# Substitutions in a minibinder for an X8 domain

A protein surface made largely of loops poses a chemical problem. Its exposed side chains and backbone groups are already well solvated, so a binder must replace the water it displaces with partners of suitable shape and polarity. The target here, an X8 domain-containing protein from seed plants (Spermatophyta), offers such a site, with acidic, polar and nonpolar residues spread over loops, a short strand and parts of helices.

Target sequence: MLSSNGQFEEWCIADEQTPEAELQIALDWACGKGGADCRMIQENQPCYFPNTVKDHASFAFNSYYQKFKHKGATCYFSSAAIITDLDPSHHSCKFEYLP

The starting design is an 84-residue minibinder: MEEFKRFIVRRYRQHLARKNLDVEVEERPDSILVIFRYKRTGKEKPVRISKEEYREMRERARRRRYYRLPESVYYYIRYAEDFR

Structures and outcomes alike are computational, so a prediction rather than an experiment settles each comparison.

At the start, the binder's first helix lies against the target's strand, Ala81 to Ile83, and the loop containing Thr74 to Ser79. A binder loop and the third helix meet the target around Glu16, Gln17 and Glu22. Each trial makes one substitution in the best design so far and is compared with that design.

## Trial 1: Gln14Asp

Gln14Asp, in the binder's first helix, comes out ahead of the starting design in the prediction. The glutamine packs against the target's Thr74 and Cys75. Aspartate keeps that packing and adds a hydrogen bond to the backbone of Cys75.

A short carboxylate side chain is a good acceptor for a backbone NH and has little flexibility to lose, which may explain the gain. The design improves even though binder His15 loses its hydrogen bond to the target's Ser79 backbone, and binder Arg18 its bond to Thr74. Asp14 is carried forward.

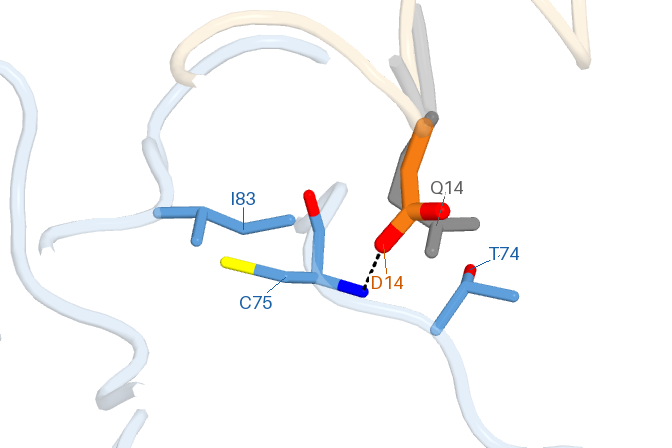
Gln14Asp beside target Thr74, Cys75 and Ile83, with the old side chain in gray, the new one in orange and the target's residues in blue. Dashes in these pictures mark polar contacts in a single prediction; the description keeps to bonds found in a majority of the models.

## Trial 2: His15Gln

With His15Gln, at the next position along the helix, the prediction puts the new design ahead. Histidine rests on the target's Tyr76 and Ser79 and hydrogen-bonds to the backbone of Ala81. Glutamine does the same and restores the bond to the Ser79 backbone, while binder Lys19 gains a hydrogen bond to Ser79.

A slender, flexible side chain probably fits this junction of loop and strand more easily than a rigid ring, although the contacts cannot separate shape from hydrogen bonding. Gln15 is kept.

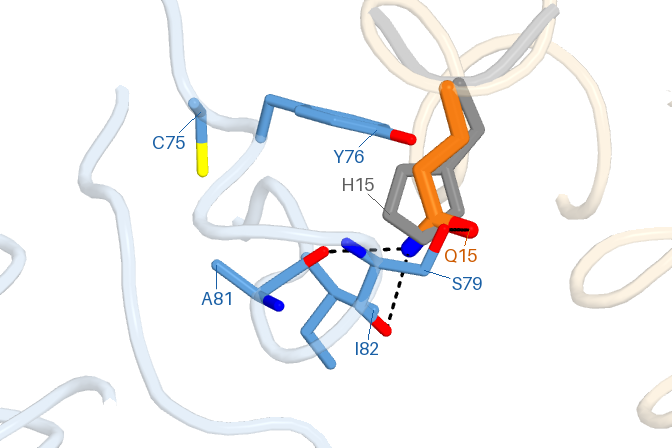
His15Gln among target Cys75, Tyr76, Ser79, Ala81 and Ile82.

## Trial 3: Arg11Ser

Arg11Ser, also in the first helix, moves the design ahead in the prediction. Arginine packs on the target's Ile82, and its main chain hydrogen-bonds to that of Ile83. Serine gives up the packing, preserves the main-chain bond and adds a side-chain hydrogen bond to the Ile83 backbone. Elsewhere, binder Tyr12 now packs on target Asp15, and binder Arg65 on target Leu86.

Where two backbones approach this closely, a small polar side chain may let the neighboring residues settle better. Ser11 joins Asp14 and Gln15 in the best design so far.

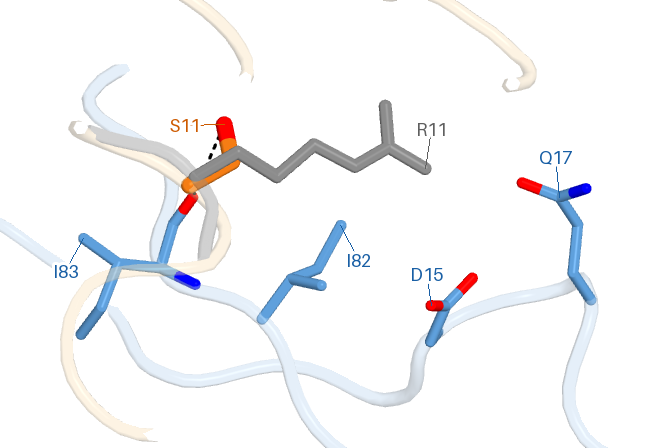
Arg11Ser with target Asp15, Gln17, Ile82 and Ile83.

## Trial 4: Arg18Glu

Arg18Glu, farther along the first helix, leaves the prediction about level. Both residues pack against the target's Tyr76, and binder Arg65 picks up a salt bridge with target Asp85.

Arginine and glutamate carry opposite charges, but each has a stretch of methylene groups that can lie against an aromatic ring. That shared feature seems to matter more here than the charge at the tip. Arg18 stays.

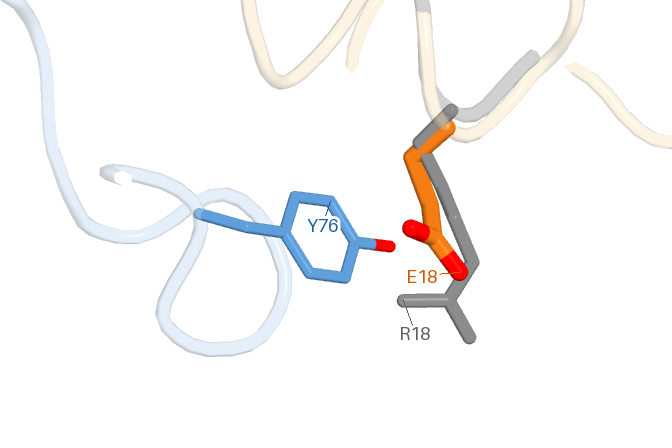
Arg18Glu next to target Tyr76.

## Trial 5: Tyr12Arg

The prediction places Tyr12Arg roughly even with the best design so far. Tyrosine, in the first helix, hydrogen-bonds to the target's Asp15 and packs on both Asp15 and Ile82. Arginine forms a salt bridge with Asp15 and still packs on Ile82.

Each offers a nonpolar stretch followed by a hydrogen-bond donor, so arginine can plausibly do the same job. The surroundings trade contacts: binder Tyr67 and Arg68 gain packing, while Ser11 and Gln15 each give up a hydrogen bond and Arg64 loses its salt bridge with target Glu16. Tyr12 is retained.

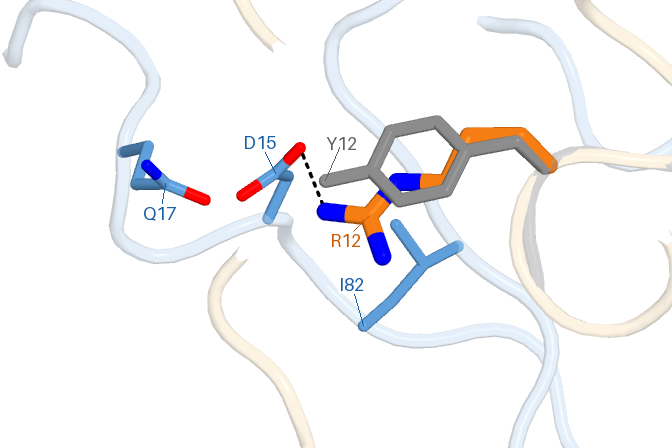
Tyr12Arg with target Asp15, Gln17 and Ile82.

## Trial 6: Tyr74Trp

Tyr74Trp, in the binder's third helix, comes out neither ahead nor behind in the prediction. Tyrosine packs on the target's Gln17 and hydrogen-bonds to its backbone. Tryptophan keeps the packing, extends it to Pro19 and hydrogen-bonds to target Asp15 instead.

The site apparently has room for a larger ring and accepts a different polar partner, but the added surface brings no clear benefit. The binder keeps Tyr74.

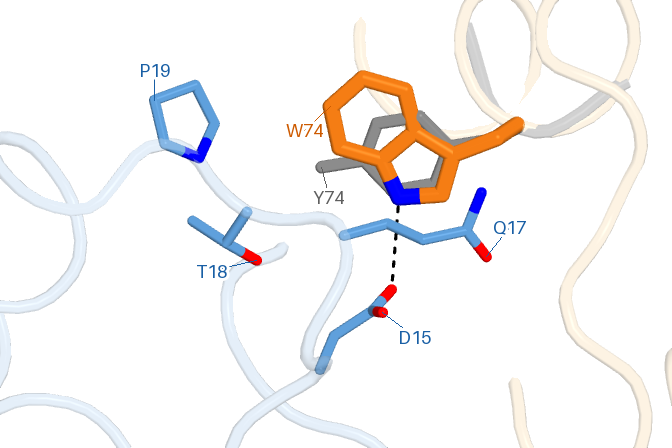
Tyr74Trp against target Asp15, Gln17, Thr18 and Pro19.

## Trial 7: Ser11His

Ser11His falls behind in the prediction. Like serine, histidine hydrogen-bonds to the backbone of the target's Ile83 through both its main chain and its side chain, so the contacts do not explain the loss.

Since serine also does better than arginine here, one reasonable inference is that bulk is unwelcome so near the target's strand. Ser11 remains.

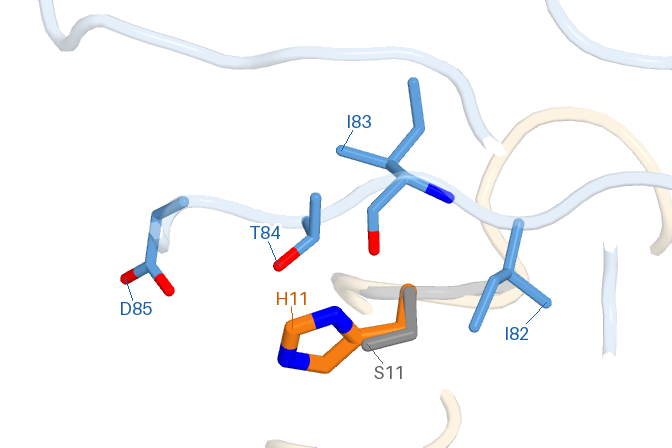
Ser11His alongside target Ile82, Ile83, Thr84 and Asp85.

## Trial 8: Gln15Ile

For Gln15Ile, the predicted outcome is essentially unchanged. Isoleucine packs on the target's Tyr76 and Ser79 as glutamine does, but cannot make glutamine's hydrogen bonds to the backbones of Ser79 and Ala81.

Those bonds therefore look dispensable, perhaps because nonpolar packing compensates. This suggests that glutamine's advantage over histidine owes at least as much to shape as to polarity. Gln15 stays in place.

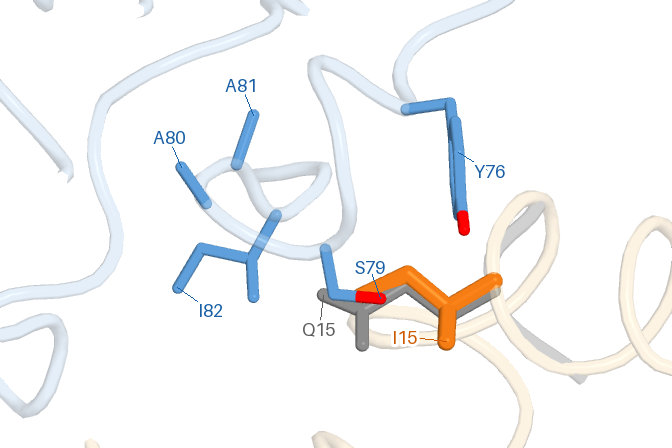
Gln15Ile with target Tyr76, Ser79, Ala80, Ala81 and Ile82.

## Trial 9: Tyr74Thr

Tyr74Thr puts the design behind in the prediction. Where tyrosine packs on the target's Gln17 and bonds to its backbone, threonine only grazes that residue. The third helix also changes partners: binder Arg78 loses its salt bridge with target Glu22 and gains a hydrogen bond to the Gln17 backbone, while binder Tyr79 hydrogen-bonds to Glu22.

Threonine has a hydroxyl, as tyrosine does, but is probably too short to deliver it or to cover the loop. The substitution is dropped.

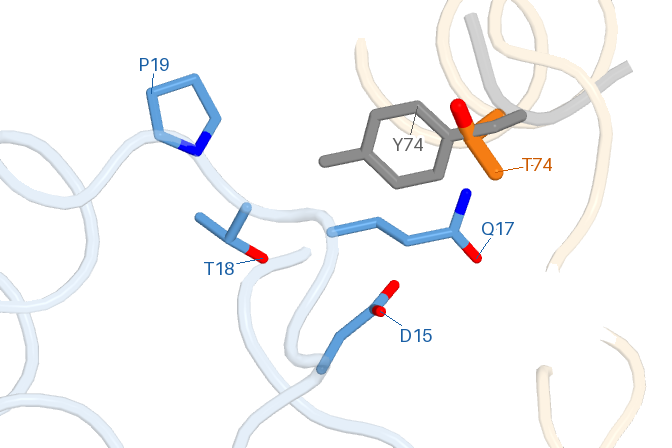
Tyr74Thr near target Asp15, Gln17, Thr18 and Pro19.

## Trial 10: Tyr12Ala

With Tyr12Ala, the design comes out far behind in the prediction. Tyrosine spans the target's Asp15 and Ile82, whereas alanine makes no lasting contact with the target. Binder Ser11 and Gln15 lose hydrogen bonds to the backbones of target Ile83 and Ser79, respectively, and binder Arg65 leaves target Leu86.

New contacts do not make up the difference, although binder Arg10 pairs with target Glu10 and Gln15 finds the backbones of target Cys75 and Tyr76. The size of the loss suggests that position 12 anchors this part of the helix. Tyrosine is kept.

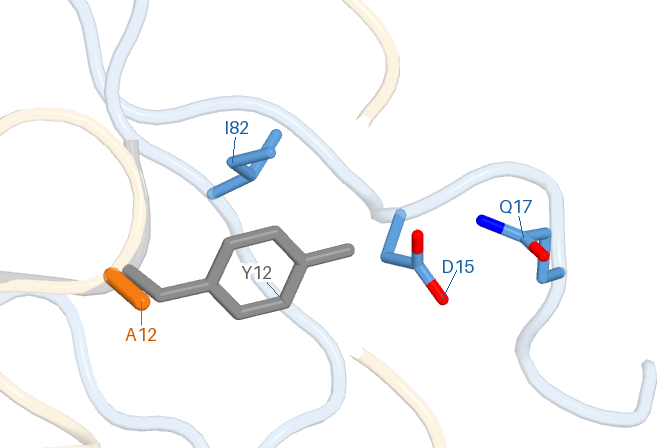
Tyr12Ala with target Asp15, Gln17 and Ile82.

## Trial 11: Tyr74His

Tyr74His finishes about level in the prediction. Histidine preserves tyrosine's packing on the target's Gln17 and, like tryptophan, exchanges the bond to the Gln17 backbone for one to target Asp15.

Tyrosine, tryptophan and histidine thus perform similarly, while threonine does worse. The common feature appears to be a flat ring that reaches Gln17 and carries a hydrogen-bonding group. Tyr74 continues in the design.

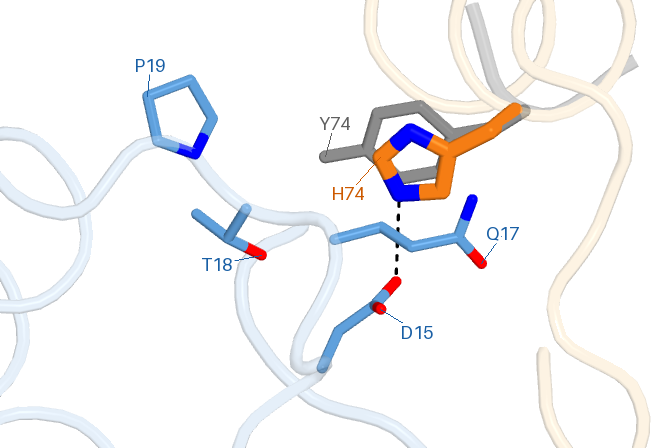
Tyr74His beside target Asp15, Gln17, Thr18 and Pro19.

## Trial 12: Tyr12Phe

The prediction ranks Tyr12Phe behind the best design so far. Phenylalanine still packs on the target's Ile82, but loses both the hydrogen bond and the packing with target Asp15.

Because this substitution removes only a hydroxyl, it is a clean test of that group. Together with the tolerance for arginine, it suggests that a donor for Asp15 matters. The loss is smaller than with alanine, so the ring probably contributes too. Tyr12 stays.

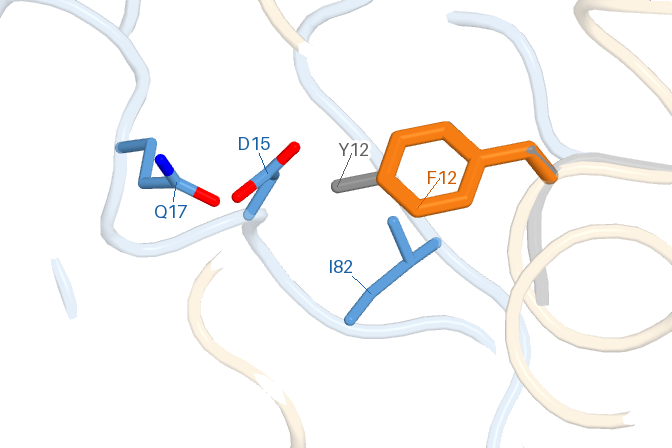
Tyr12Phe by target Asp15, Gln17 and Ile82.

## Trial 13: Tyr12Ile

Tyr12Ile lands far behind in the prediction. Isoleucine holds neither of tyrosine's target partners, Asp15 and Ile82, and the binder shifts on the target. Binder Arg10 now packs on target Ile83 and Asp85, and binder Arg68 on Glu16. Meanwhile, the binder loses Gln15's bond to the Ser79 backbone, Arg64's salt bridge with Glu16 and Arg65's packing on Leu86.

Hydrophobicity alone seems insufficient. Isoleucine branches close to the backbone and probably lacks the reach shared by tyrosine, arginine and phenylalanine. It is not carried forward.

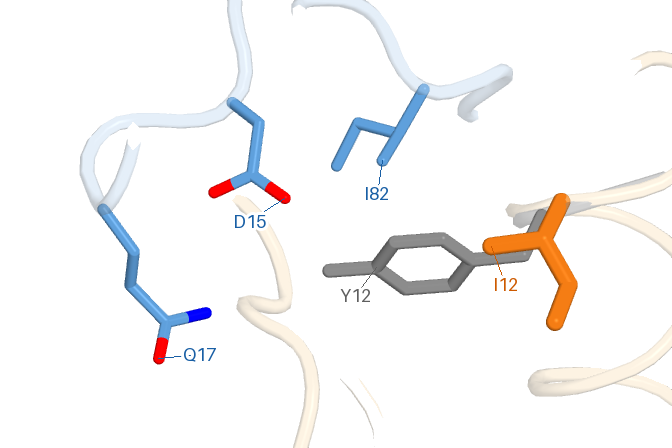
Tyr12Ile with target Asp15, Gln17 and Ile82.

## Trial 14: Gln15Tyr

Gln15Tyr comes out behind in the prediction. Tyrosine keeps glutamine's packing on the target's Tyr76, but loses the packing on Ser79 and the bonds to the Ser79 and Ala81 backbones. Binder Ser11 also trades its side-chain bond to target Ile83 for packing on Ile82.

Isoleucine lacks glutamine's hydrogen bonds without penalty, so their absence is unlikely to be the whole explanation. More probably, a large ring fits poorly here, consistent with histidine also trailing glutamine. Gln15 is retained.

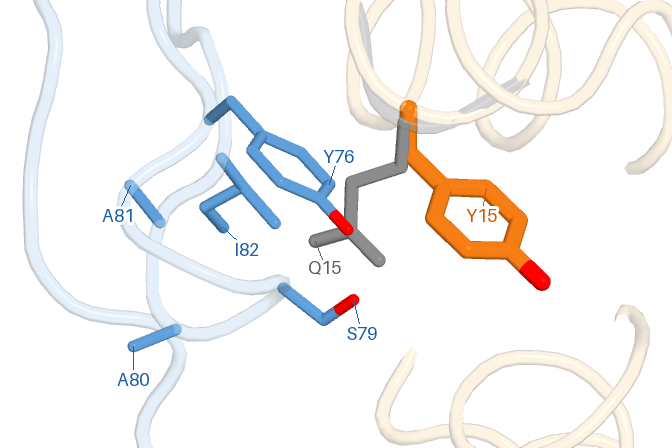
Gln15Tyr among target Tyr76, Ser79, Ala80, Ala81 and Ile82.

## Trial 15: Arg78Met

Arg78Met, in the third helix, leaves the design behind in the prediction. Arginine forms a salt bridge with the target's Glu22, hydrogen-bonds to the backbones of Ser78 and Ser79, and packs on Ser79. Methionine keeps only the packing. Elsewhere, binder Gln15 gains bonds to the backbones of target Cys75 and Tyr76, but binder Ser11 loses its side-chain bond to Ile83 and Arg68 its salt bridge with Glu16.

Methionine mimics arginine's flexible stem without its guanidinium, so the charged, hydrogen-donating end is likely what this site rewards. Arg78 remains.

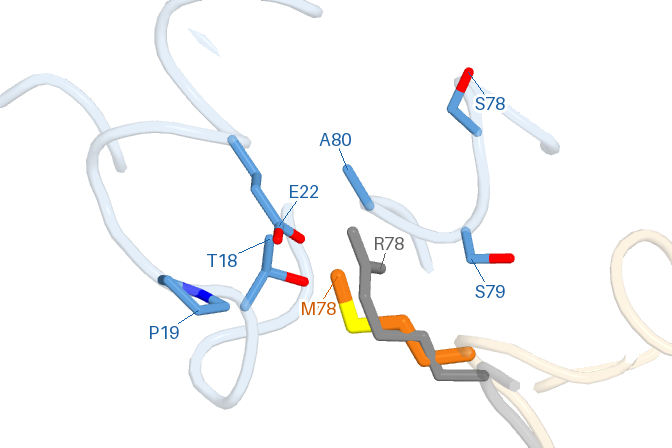
Arg78Met with target Thr18, Pro19, Glu22, Ser78, Ser79 and Ala80.

## Trial 16: Glu71Pro

Glu71Pro makes little difference to the prediction. In the best design so far, this glutamate of the third helix only brushes the target's Gln17. Proline has no persistent target contact, while binder Tyr66 gains a hydrogen bond to Gln17.

There is little interaction to lose. Proline often disrupts helices, but is commonly tolerated near their beginning, which may apply here. Glu71 is kept.

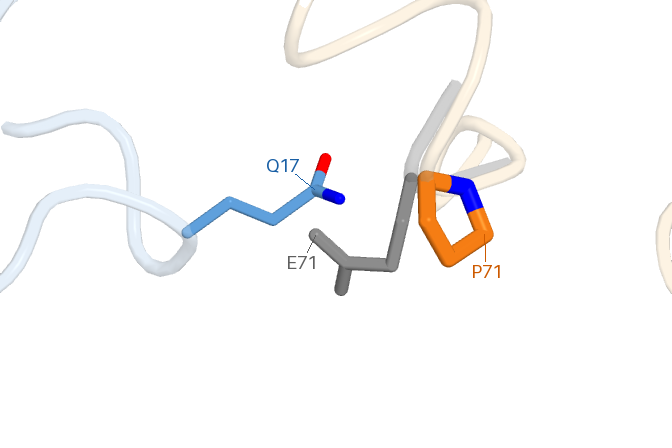
Glu71Pro near target Gln17.

## Trial 17: Arg13Thr

With Arg13Thr, in the first helix, the design drops behind in the prediction. Arginine makes a salt bridge with the target's Glu10, hydrogen-bonds to Tyr65 and packs on Ile83. Threonine retains only a glancing contact with Ile83.

The short side chain removes charge, reach and packing together, so this trial cannot say which matters most. Arg13 stays.

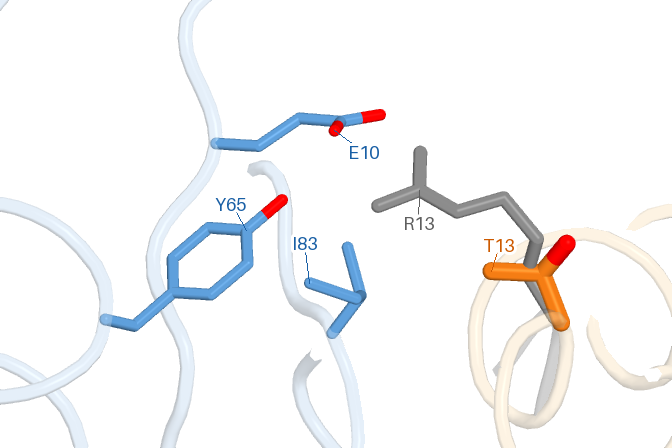
Arg13Thr with target Glu10, Tyr65 and Ile83.

## The resulting design

The best design overall carries Arg11Ser/Gln14Asp/His15Gln. It comes out far ahead of the starting design in the prediction, and its interface is modelled with confidence.

Final sequence: MEEFKRFIVRSYRDQLARKNLDVEVEERPDSILVIFRYKRTGKEKPVRISKEEYREMRERARRRRYYRLPESVYYYIRYAEDFR

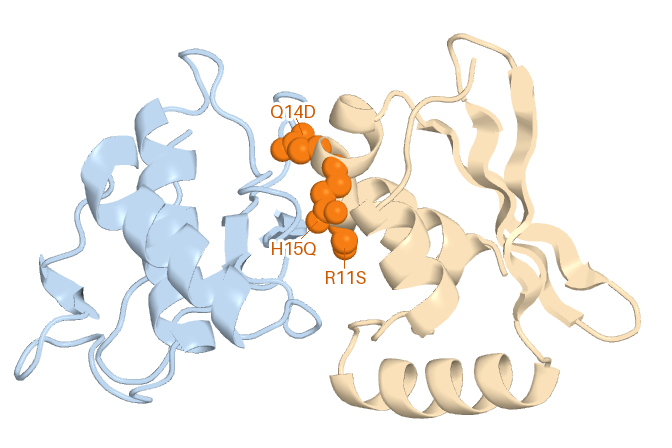
The whole final complex, with the target in pale blue, the binder in pale orange and the side chains that differ from the start as orange spheres.

## What this target wants from a binder

The predictions favor a first helix that fits closely against the target's strand and adjoining loop. Binder position 12 is the most sensitive of those tested. It calls for a long side chain that packs on target Ile82 and donates a hydrogen bond to Asp15, as tyrosine and arginine do. Around it, the preferred residues are a small serine at 11 facing the Ile83 backbone, arginine at 13 reaching Glu10 and Tyr65, and aspartate at 14 bonding to the Cys75 backbone. Position 15 suits a medium-sized, nonaromatic residue, glutamine or isoleucine, against target Tyr76 and Ser79.

On the third helix, the predictions favor a hydrogen-bonding aromatic ring at 74 over target Gln17, and arginine at 78 for target Glu22 and the nearby backbone. Binder positions 18 and 71 tolerate the substitutions tried, without improving.

The choices to avoid, by these predictions, are bulky residues at 11, rings at 15, threonine at 13 or 74, and methionine at 78. Above all, position 12 should not be purely nonpolar, especially with a side chain too short to reach the target.